Client: How does a binder grip a site where aromatic rings sit among charged side chains and loop backbone? It has to cover greasy surfaces without stranding polar groups. My target is a gamma-glutamylcyclotransferase family protein from Seleniivibrio, and I have an 81-residue minibinder.

Target: MKKIFVYGSLMSGLDTDGNMNGAKLVHADCRTLHKYAMYIYEDYPFIFEGRSNYQIKGELYEVPADVLKHLDAYEGDFYFRKLAEIECGEETVSAFVYFGRGHFFGMKEVKGGDYRAFRGKDGN

Starting design: MSRSDQILEKMAEAFLKNPEALERFIREGIKEVLVDELGYTKEEVDKMSFEELVELMKKSEAYGEFMFLLSGLKKAMEKLQ

Folding the sequences together gives this model.
Amino acid sequence: MKKIFVYGSLMSGLDTDGNMNGAKLVHADCRTLHKYAMYIYEDYPFIFEGRSNYQIKGELYEVPADVLKHLDAYEGDFYFRKLAEIECGEETVSAFVYFGRGHFFGMKEVKGGDYRAFRGKDGN
Amino acid sequence: MSRSDQILEKMAEAFLKNPEALERFIREGIKEVLVDELGYTKEEVDKMSFEELVELMKKSEAYGEFMFLLSGLKKAMEKLQ
Repeated sequence: MKKIFVYGSLMSGLDTDGNMNGAKLVHADCRTLHKYAMYIYEDYPFIFEGRSNYQIKGELYEVPADVLKHLDAYEGDFYFRKLAEIECGEETVSAFVYFGRGHFFGMKEVKGGDYRAFRGKDGN
Repeated sequence: MSRSDQILEKMAEAFLKNPEALERFIREGIKEVLVDELGYTKEEVDKMSFEELVELMKKSEAYGEFMFLLSGLKKAMEKLQ
């Protein structure tokens, strides 16, 4: 089992295609320890290391190796996976995170780094 | 179809309808790399010509990734025509 932090459409209630089937939700209210920036193209969010604006809100899962391999293929070439420190309550753990590859300047910023809140306000 | 492929297809559709948006995307993408990776200020890059932006971009380690994106975008746009 590997730990993964998700901040976009893979979060609980948003994964309509079942890409997280076989994953175990560990903690639904987490954030990255370090600050990043979140941008969005259409409904597709990206986080980038190049700017330290806010902590990214999301969820922590444990996934089997076969699910992780599926997620790597599903995310594709515009994302890459690396370890980051994730705050979950009073604990900090290392988990994989999909970061945006390249630069998407000029895309809409999701200020505050909370995709679920953003979708709730702008998705209706 | 991967998430990245879905994004690329949507970008290709949008840029075929608005070629000026494609030019802005390229120009602003280069500026972002110069600021984030090569130490330029936003004010400095906003004064540069497109030719100067491109020449400096070639010195960045992100150049290959940016060119990869543009190549994929170009192929997706050709497929839609």

Consultant: The structures here are predicted, and every verdict on binding is computed from them rather than measured. Initially, binder helix 1 lies against the target's Tyr41, Tyr44, Phe46 and the stretch from Tyr74 to Tyr79. Helices 2 and 5 meet the target loop from Arg101 to Phe105.

Client: Would alanine in place of Gly29, with serine in place of Ala62, be a step backward for this binder?

Consultant: No, a predicted step forward. Ala29 in helix 2 reaches the target's Phe105, where glycine has no lasting contact, and position 62 in helix 5 goes from grazing target His103 to meeting Phe105 too. Binder Glu32 and Asp36 gain hydrogen bonds to that loop, though Glu65 loses its salt bridge to target Arg101. Alanine may both steady the helix and cover the ring, but neither edit is isolated. This variant becomes the working design.

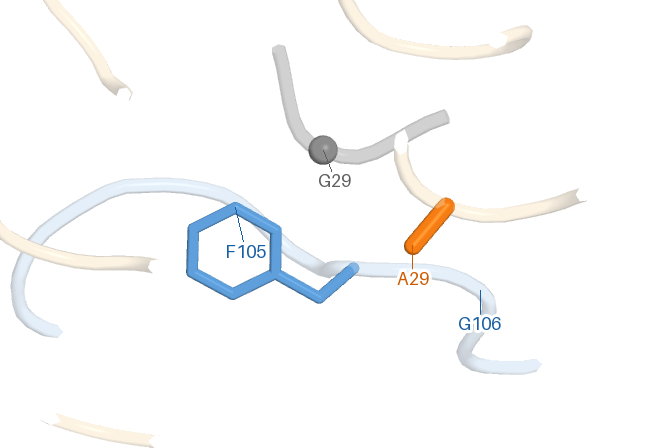
Alanine in place of Gly29 near target Phe105 and Gly106, with the old side chain gray, the new one orange and target residues blue. Each close-up shows one of several predicted models, with close polar atoms joined by dashes; a bond that most other predictions lack is treated as absent in the text.

Client: Does valine in place of Ile7, with phenylalanine in place of Lys10, raise, lower or preserve binding?

Consultant: It lowers predicted binding. In helix 1, the shorter valine keeps the target's Tyr44 and Phe78 but loses Phe46. Position 10 leaves target Tyr44 for Glu42, an unpromising partner for a greasy ring. Poorer coverage of the aromatic patch is the likely cost, and neither edit stays.

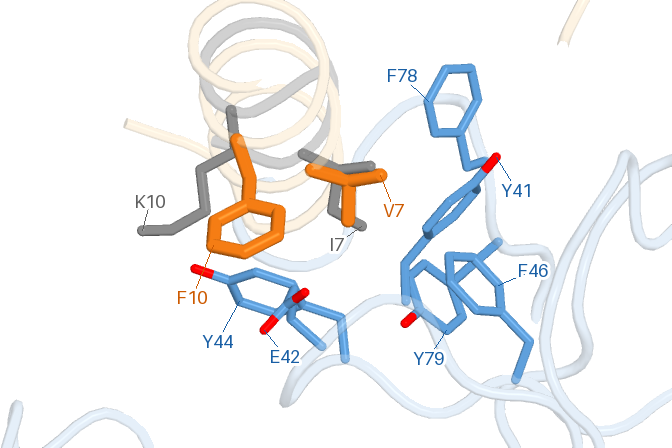
Valine in place of Ile7 and phenylalanine in place of Lys10, near target Glu42, Tyr44, Phe46 and Phe78.

Client: Is the effect on affinity of leucine in place of Ala21 and glutamate in place of Asp36 positive, negative or null?

Consultant: Negative, as modelled. Position 21 in helix 2 makes no lasting contact either way. Glu36 keeps aspartate's salt bridge to target Arg51 but loses the hydrogen bond to target His103, suggesting that length matters as well as charge. The working design stands.

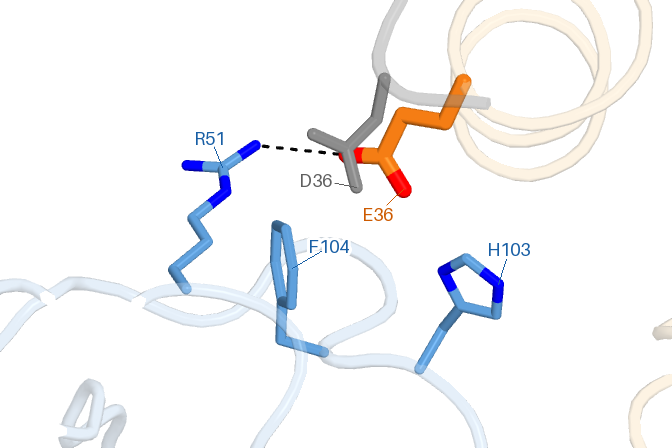
Glutamate in place of Asp36, near target Arg51, His103 and Phe104.

Client: Does alanine in place of Ser62, with threonine in place of Glu65, undermine what the working design does well?

Consultant: No, it is predicted to build on it. Both helix 5 positions keep their target partners: Phe105 for 62, and Arg101, Gly102 and Phe105 for 65. Binder Glu32 gains target His103, while Ile7 loses target Phe78. The contacts don't clearly explain the gain, though compact threonine may suit this loop better than a glutamate lacking its salt bridge. Both edits carry forward.

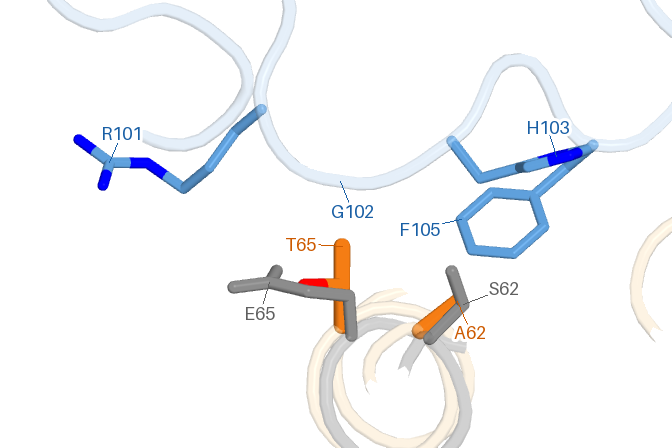
Threonine in place of Glu65 and alanine in place of Ser62, near target Arg101, Gly102 and Phe105.

Client: Would tyrosine in place of Phe15 and serine in place of Glu32 set the binder back?

Consultant: No, they move predicted binding forward. Neither ring at position 15 in helix 1 engages the target steadily. Ser32 gives up target His103 but keeps Phe104 and the hydrogen bond to the Gly106 backbone. Binder Asp36 now rests against target His103 and Phe104, and Ile7 gains target Tyr41. A smaller residue 32 may let the loop settle closer, although the credit belongs to the pair. Both join the working design.

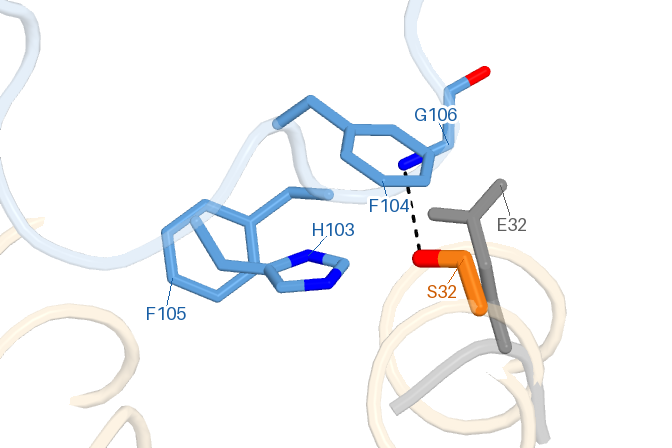
Serine in place of Glu32, near target His103, Phe104 and Gly106.

Client: Is binding raised, lowered or preserved by asparagine in place of Arg3 and valine in place of Lys10?

Consultant: Sharply lowered, in the prediction. Arg3 in helix 1 forms a salt bridge with target Glu75, hydrogen-bonds to Ser9 and touches Tyr79. Asparagine hydrogen-bonds to target Tyr74 and Glu75 but loses those interactions, probably for want of reach and charge. Val10 also trades target Tyr44 for Tyr41 and Glu42. Neither is kept.

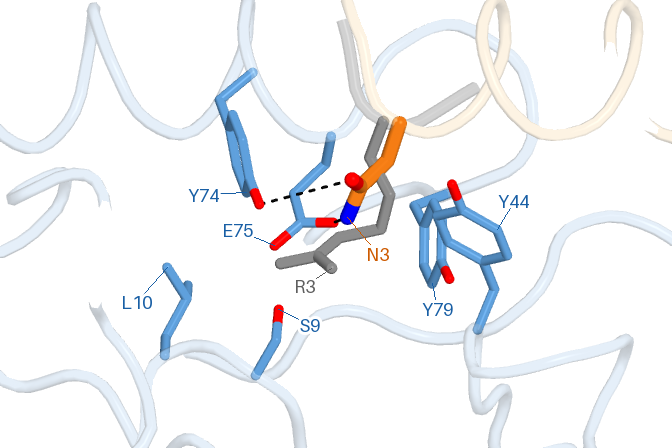
Asparagine in place of Arg3, near target Ser9, Tyr74, Glu75 and Tyr79.

Client: Take tryptophan in place of Ala29 and histidine in place of Val33. Positive, negative or null?

Consultant: Strongly negative for computed affinity. Trp29 still touches target Phe105, but His33 loses valine's hold on target His103 and Phe105. Binder Ser32 and Asp36 also lose their hydrogen bonds to the loop, so the added bulk plausibly pushes helix 2 out of position. The variant is dropped.

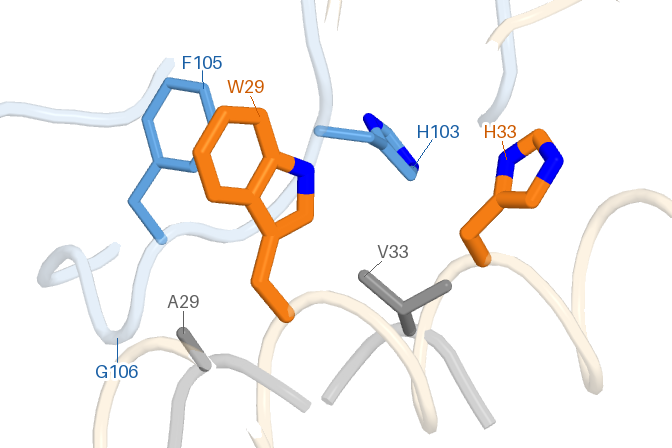
Tryptophan in place of Ala29 and histidine in place of Val33, near target His103, Phe105 and Gly106.

Client: Do isoleucine in place of Ser4 and glutamine in place of Val33 undermine the working design?

Consultant: Yes, predicted binding suffers badly, so both are discarded. The variant has no reliable modelled placement, leaving only the old contacts to reason from. Ser4 in helix 1 hydrogen-bonds to the target backbone at Glu75, Asp77 and Phe78, and isoleucine has no hydroxyl to offer there. Glutamine would bring a polar amide where valine covers target rings.

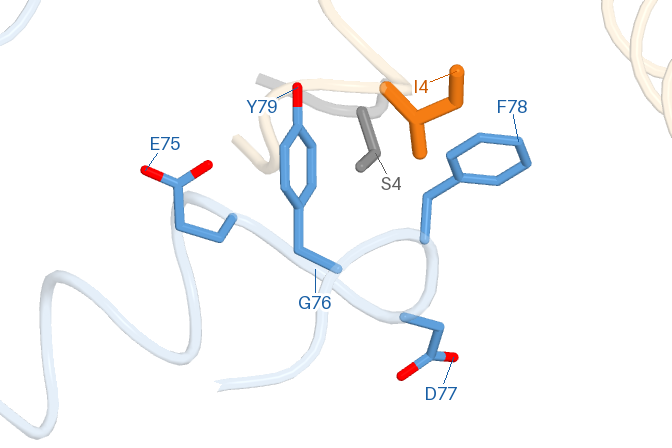
Isoleucine in place of Ser4, near target Glu75, Asp77 and Phe78.

Client: Would tyrosine in place of Ile7, with leucine in place of Ala62, be a step backward?

Consultant: Yes, expected binding worsens greatly. Tyr7 exchanges target Tyr44 for Phe78, while Leu62 leaves target Phe105 for Gly102 and His103. Binder Ser32 loses its hydrogen bond and Thr65 loses target Arg101. Larger side chains seem to shift the fit even while finding new partners. Neither stays.

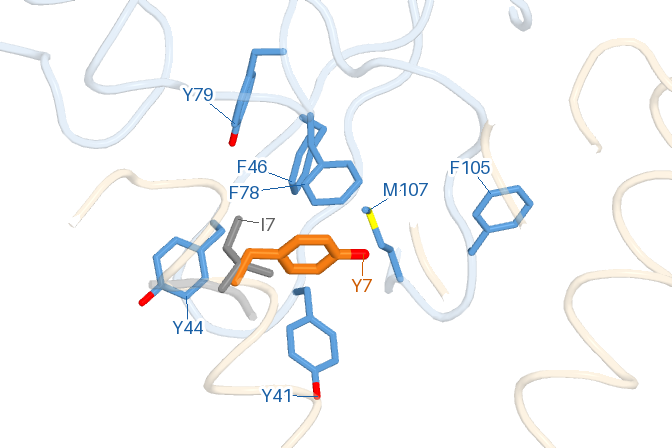
Tyrosine in place of Ile7, near target Tyr41, Tyr44, Phe46 and Phe78.

Client: Does glutamate in place of Asp36, with asparagine in place of Phe66, raise, lower or preserve binding?

Consultant: It lowers predicted binding steeply, and the working design stands. The new complex is too uncertain to read. Phe66 in helix 5 ordinarily meets target Phe105, a ring-to-ring contact that asparagine cannot reproduce, and lengthening residue 36 may again disturb its bond to target His103.

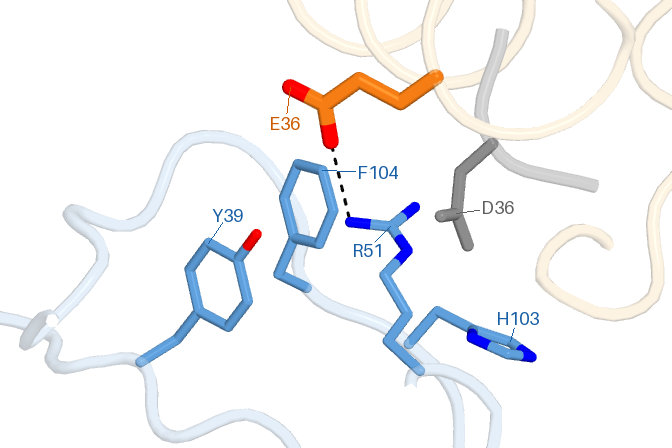
Glutamate in place of Asp36, near target Tyr39, Arg51, His103 and Phe104.

Client: Is glutamine in place of Leu8, with isoleucine in place of Phe68, positive, negative or null for affinity?

Consultant: Heavily negative, as computed. Gln8 in helix 1 still touches target Phe78, though with a more polar side chain. Ile68 in helix 5 loses phenylalanine's contacts with target Asp77 and Phe78, and helix 2 rearranges its loop contacts, losing the Ser32 hydrogen bond. Thinner hydrophobic cover around that Phe78 ring is a plausible cause. Both edits are left behind.

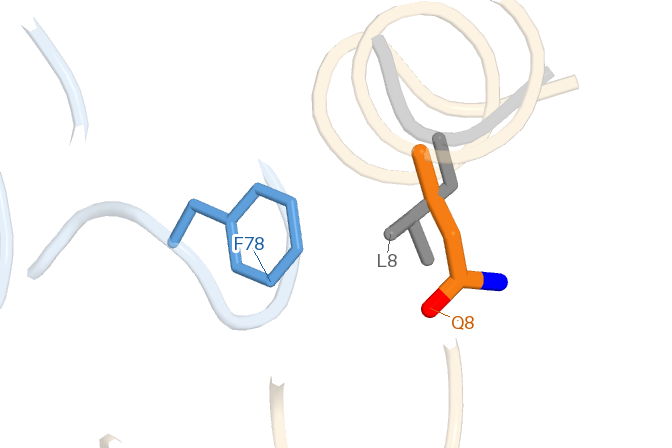
Glutamine in place of Leu8, near target Phe78.

Client: Do glutamine in place of Met11 and methionine in place of Ala62 undermine the existing fit?

Consultant: Yes, severely, by prediction, so neither is adopted. No dependable arrangement emerges. Met11 in helix 1 normally leans on target Tyr41, which may prefer a nonpolar partner, while methionine at 62 could crowd the spot where alanine meets target Phe105.

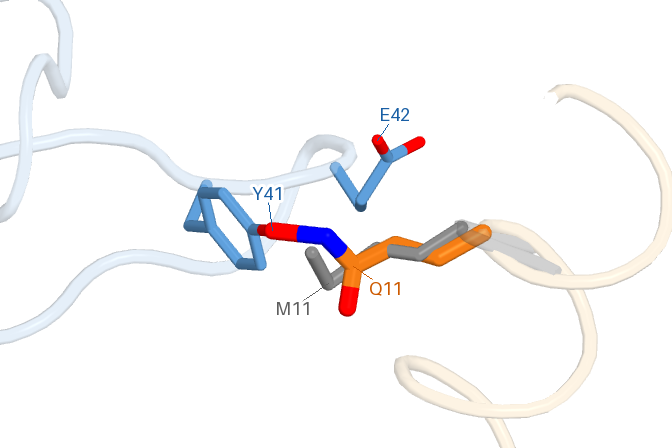
Glutamine in place of Met11, near target Tyr41 and Glu42.

Client: Would the binder lose ground with isoleucine in place of Ser4 and glutamate in place of Phe25?

Consultant: Yes, modelled binding is far weaker, and the new contacts cannot be trusted. Serine's fit against the target backbone is presumably lost again. Phe25 in helix 2 only brushes target Phe105, but a charge there might unsettle the binder's own fold. The working design is unchanged.

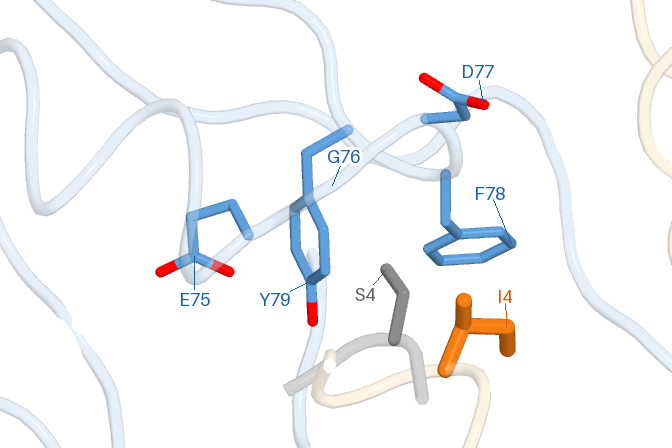
Isoleucine in place of Ser4, beside the target stretch from Glu75 to Tyr79.

Client: With glutamate in place of Asp36 and serine in place of Thr65, does binding rise, fall or hold?

Consultant: It is predicted to fall a long way. Glu36 again keeps the salt bridge to target Arg51 and loses His103. Ser65, lacking threonine's methyl group, only skims the target loop, and binder Ser32 loses its hold there too. These conservative edits apparently loosen a close fit, and neither carries forward.

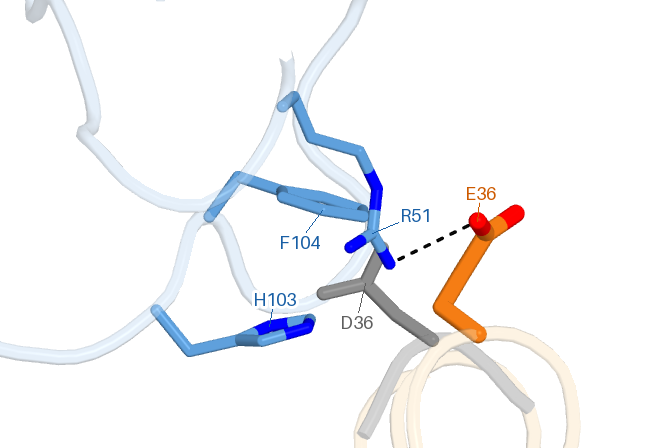
Glutamate in place of Asp36, beside target Arg51, His103 and Phe104.

Client: Is the effect of lysine in place of Arg3 and histidine in place of Val33 positive, negative or null?

Consultant: Very negative for expected affinity. Lysine keeps most of arginine's contacts, including the salt bridge to target Glu75, but misses target Ser9. His33 again disengages, and the hydrogen bonds from binder Ser32 and Asp36 disappear. That repetition casts suspicion on histidine without clearing lysine. Both are set aside.

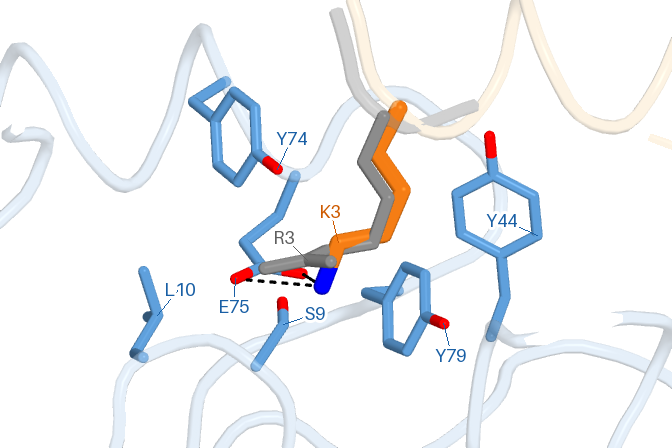
Lysine in place of Arg3, near target Ser9, Tyr44, Glu75 and Tyr79.

Client: Does asparagine in place of Arg3, with arginine in place of Leu69, undermine the working design?

Consultant: Yes, computed binding is much worse, and the edits are not kept. Without a credible placement, I can only infer that asparagine again gives up the salt bridge to target Glu75, while Arg69 in helix 5 brings charge and length where leucine covers target Phe78.

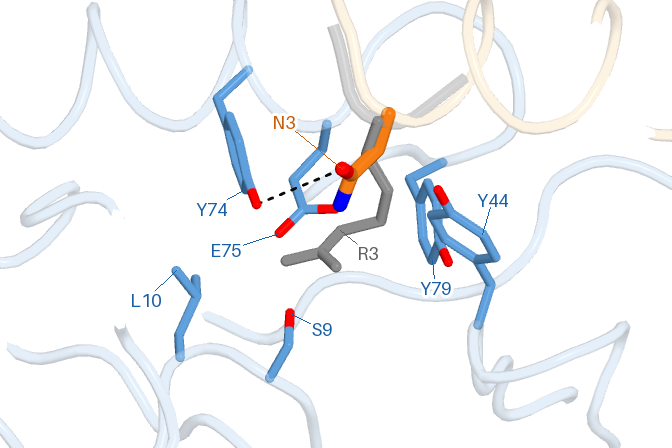
Asparagine in place of Arg3, beside target Ser9, Tyr44, Tyr74 and Glu75.

Client: Which design comes out best overall?

Consultant: The one with tyrosine in place of Phe15, alanine in place of Gly29, serine in place of Glu32 and threonine in place of Glu65, with position 62 back at alanine. It is predicted to bind far better than the start, and its interface is modelled with confidence.

Final design: MSRSDQILEKMAEAYLKNPEALERFIREAIKSVLVDELGYTKEEVDKMSFEELVELMKKSEAYGTFMFLLSGLKKAMEKLQ

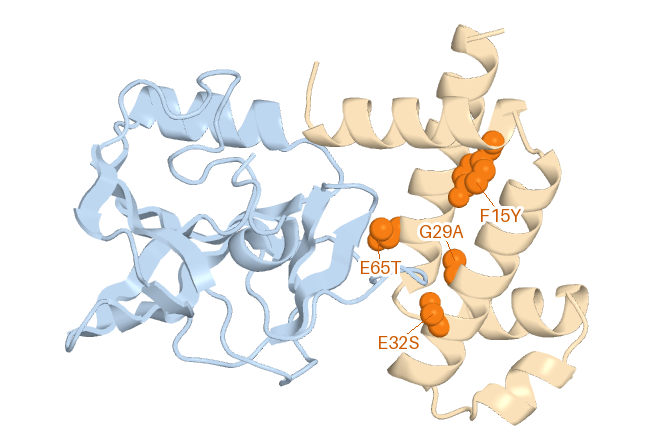
The whole final complex, with the target pale blue, the binder pale orange and side chains that differ from the start as orange spheres.

Client: So what does this target want from a binder?

Consultant: The edits come in pairs, so individual preferences are inferences. On helix 1, the predictions favor long, positive Arg3 for target Glu75 and Ser9, and small, hydrogen-bonding Ser4 for the target backbone. They favor nonpolar Ile7 and Met11 against the aromatic patch, Lys10 along target Tyr44, and hydrophobic Leu8, Phe68 and Leu69 around target Phe78.

Around the target's Phe105 loop, they favor compact binder residues, namely Ala29, Ser32, Val33, Ala62 and Thr65, alongside aromatic Phe66. Short, acidic Asp36 serves both Arg51 and His103 on the target. They disfavor extra bulk at binder positions 29, 33 and 62, a longer acid at 36, and polar replacements for the side chains that cover the target's rings.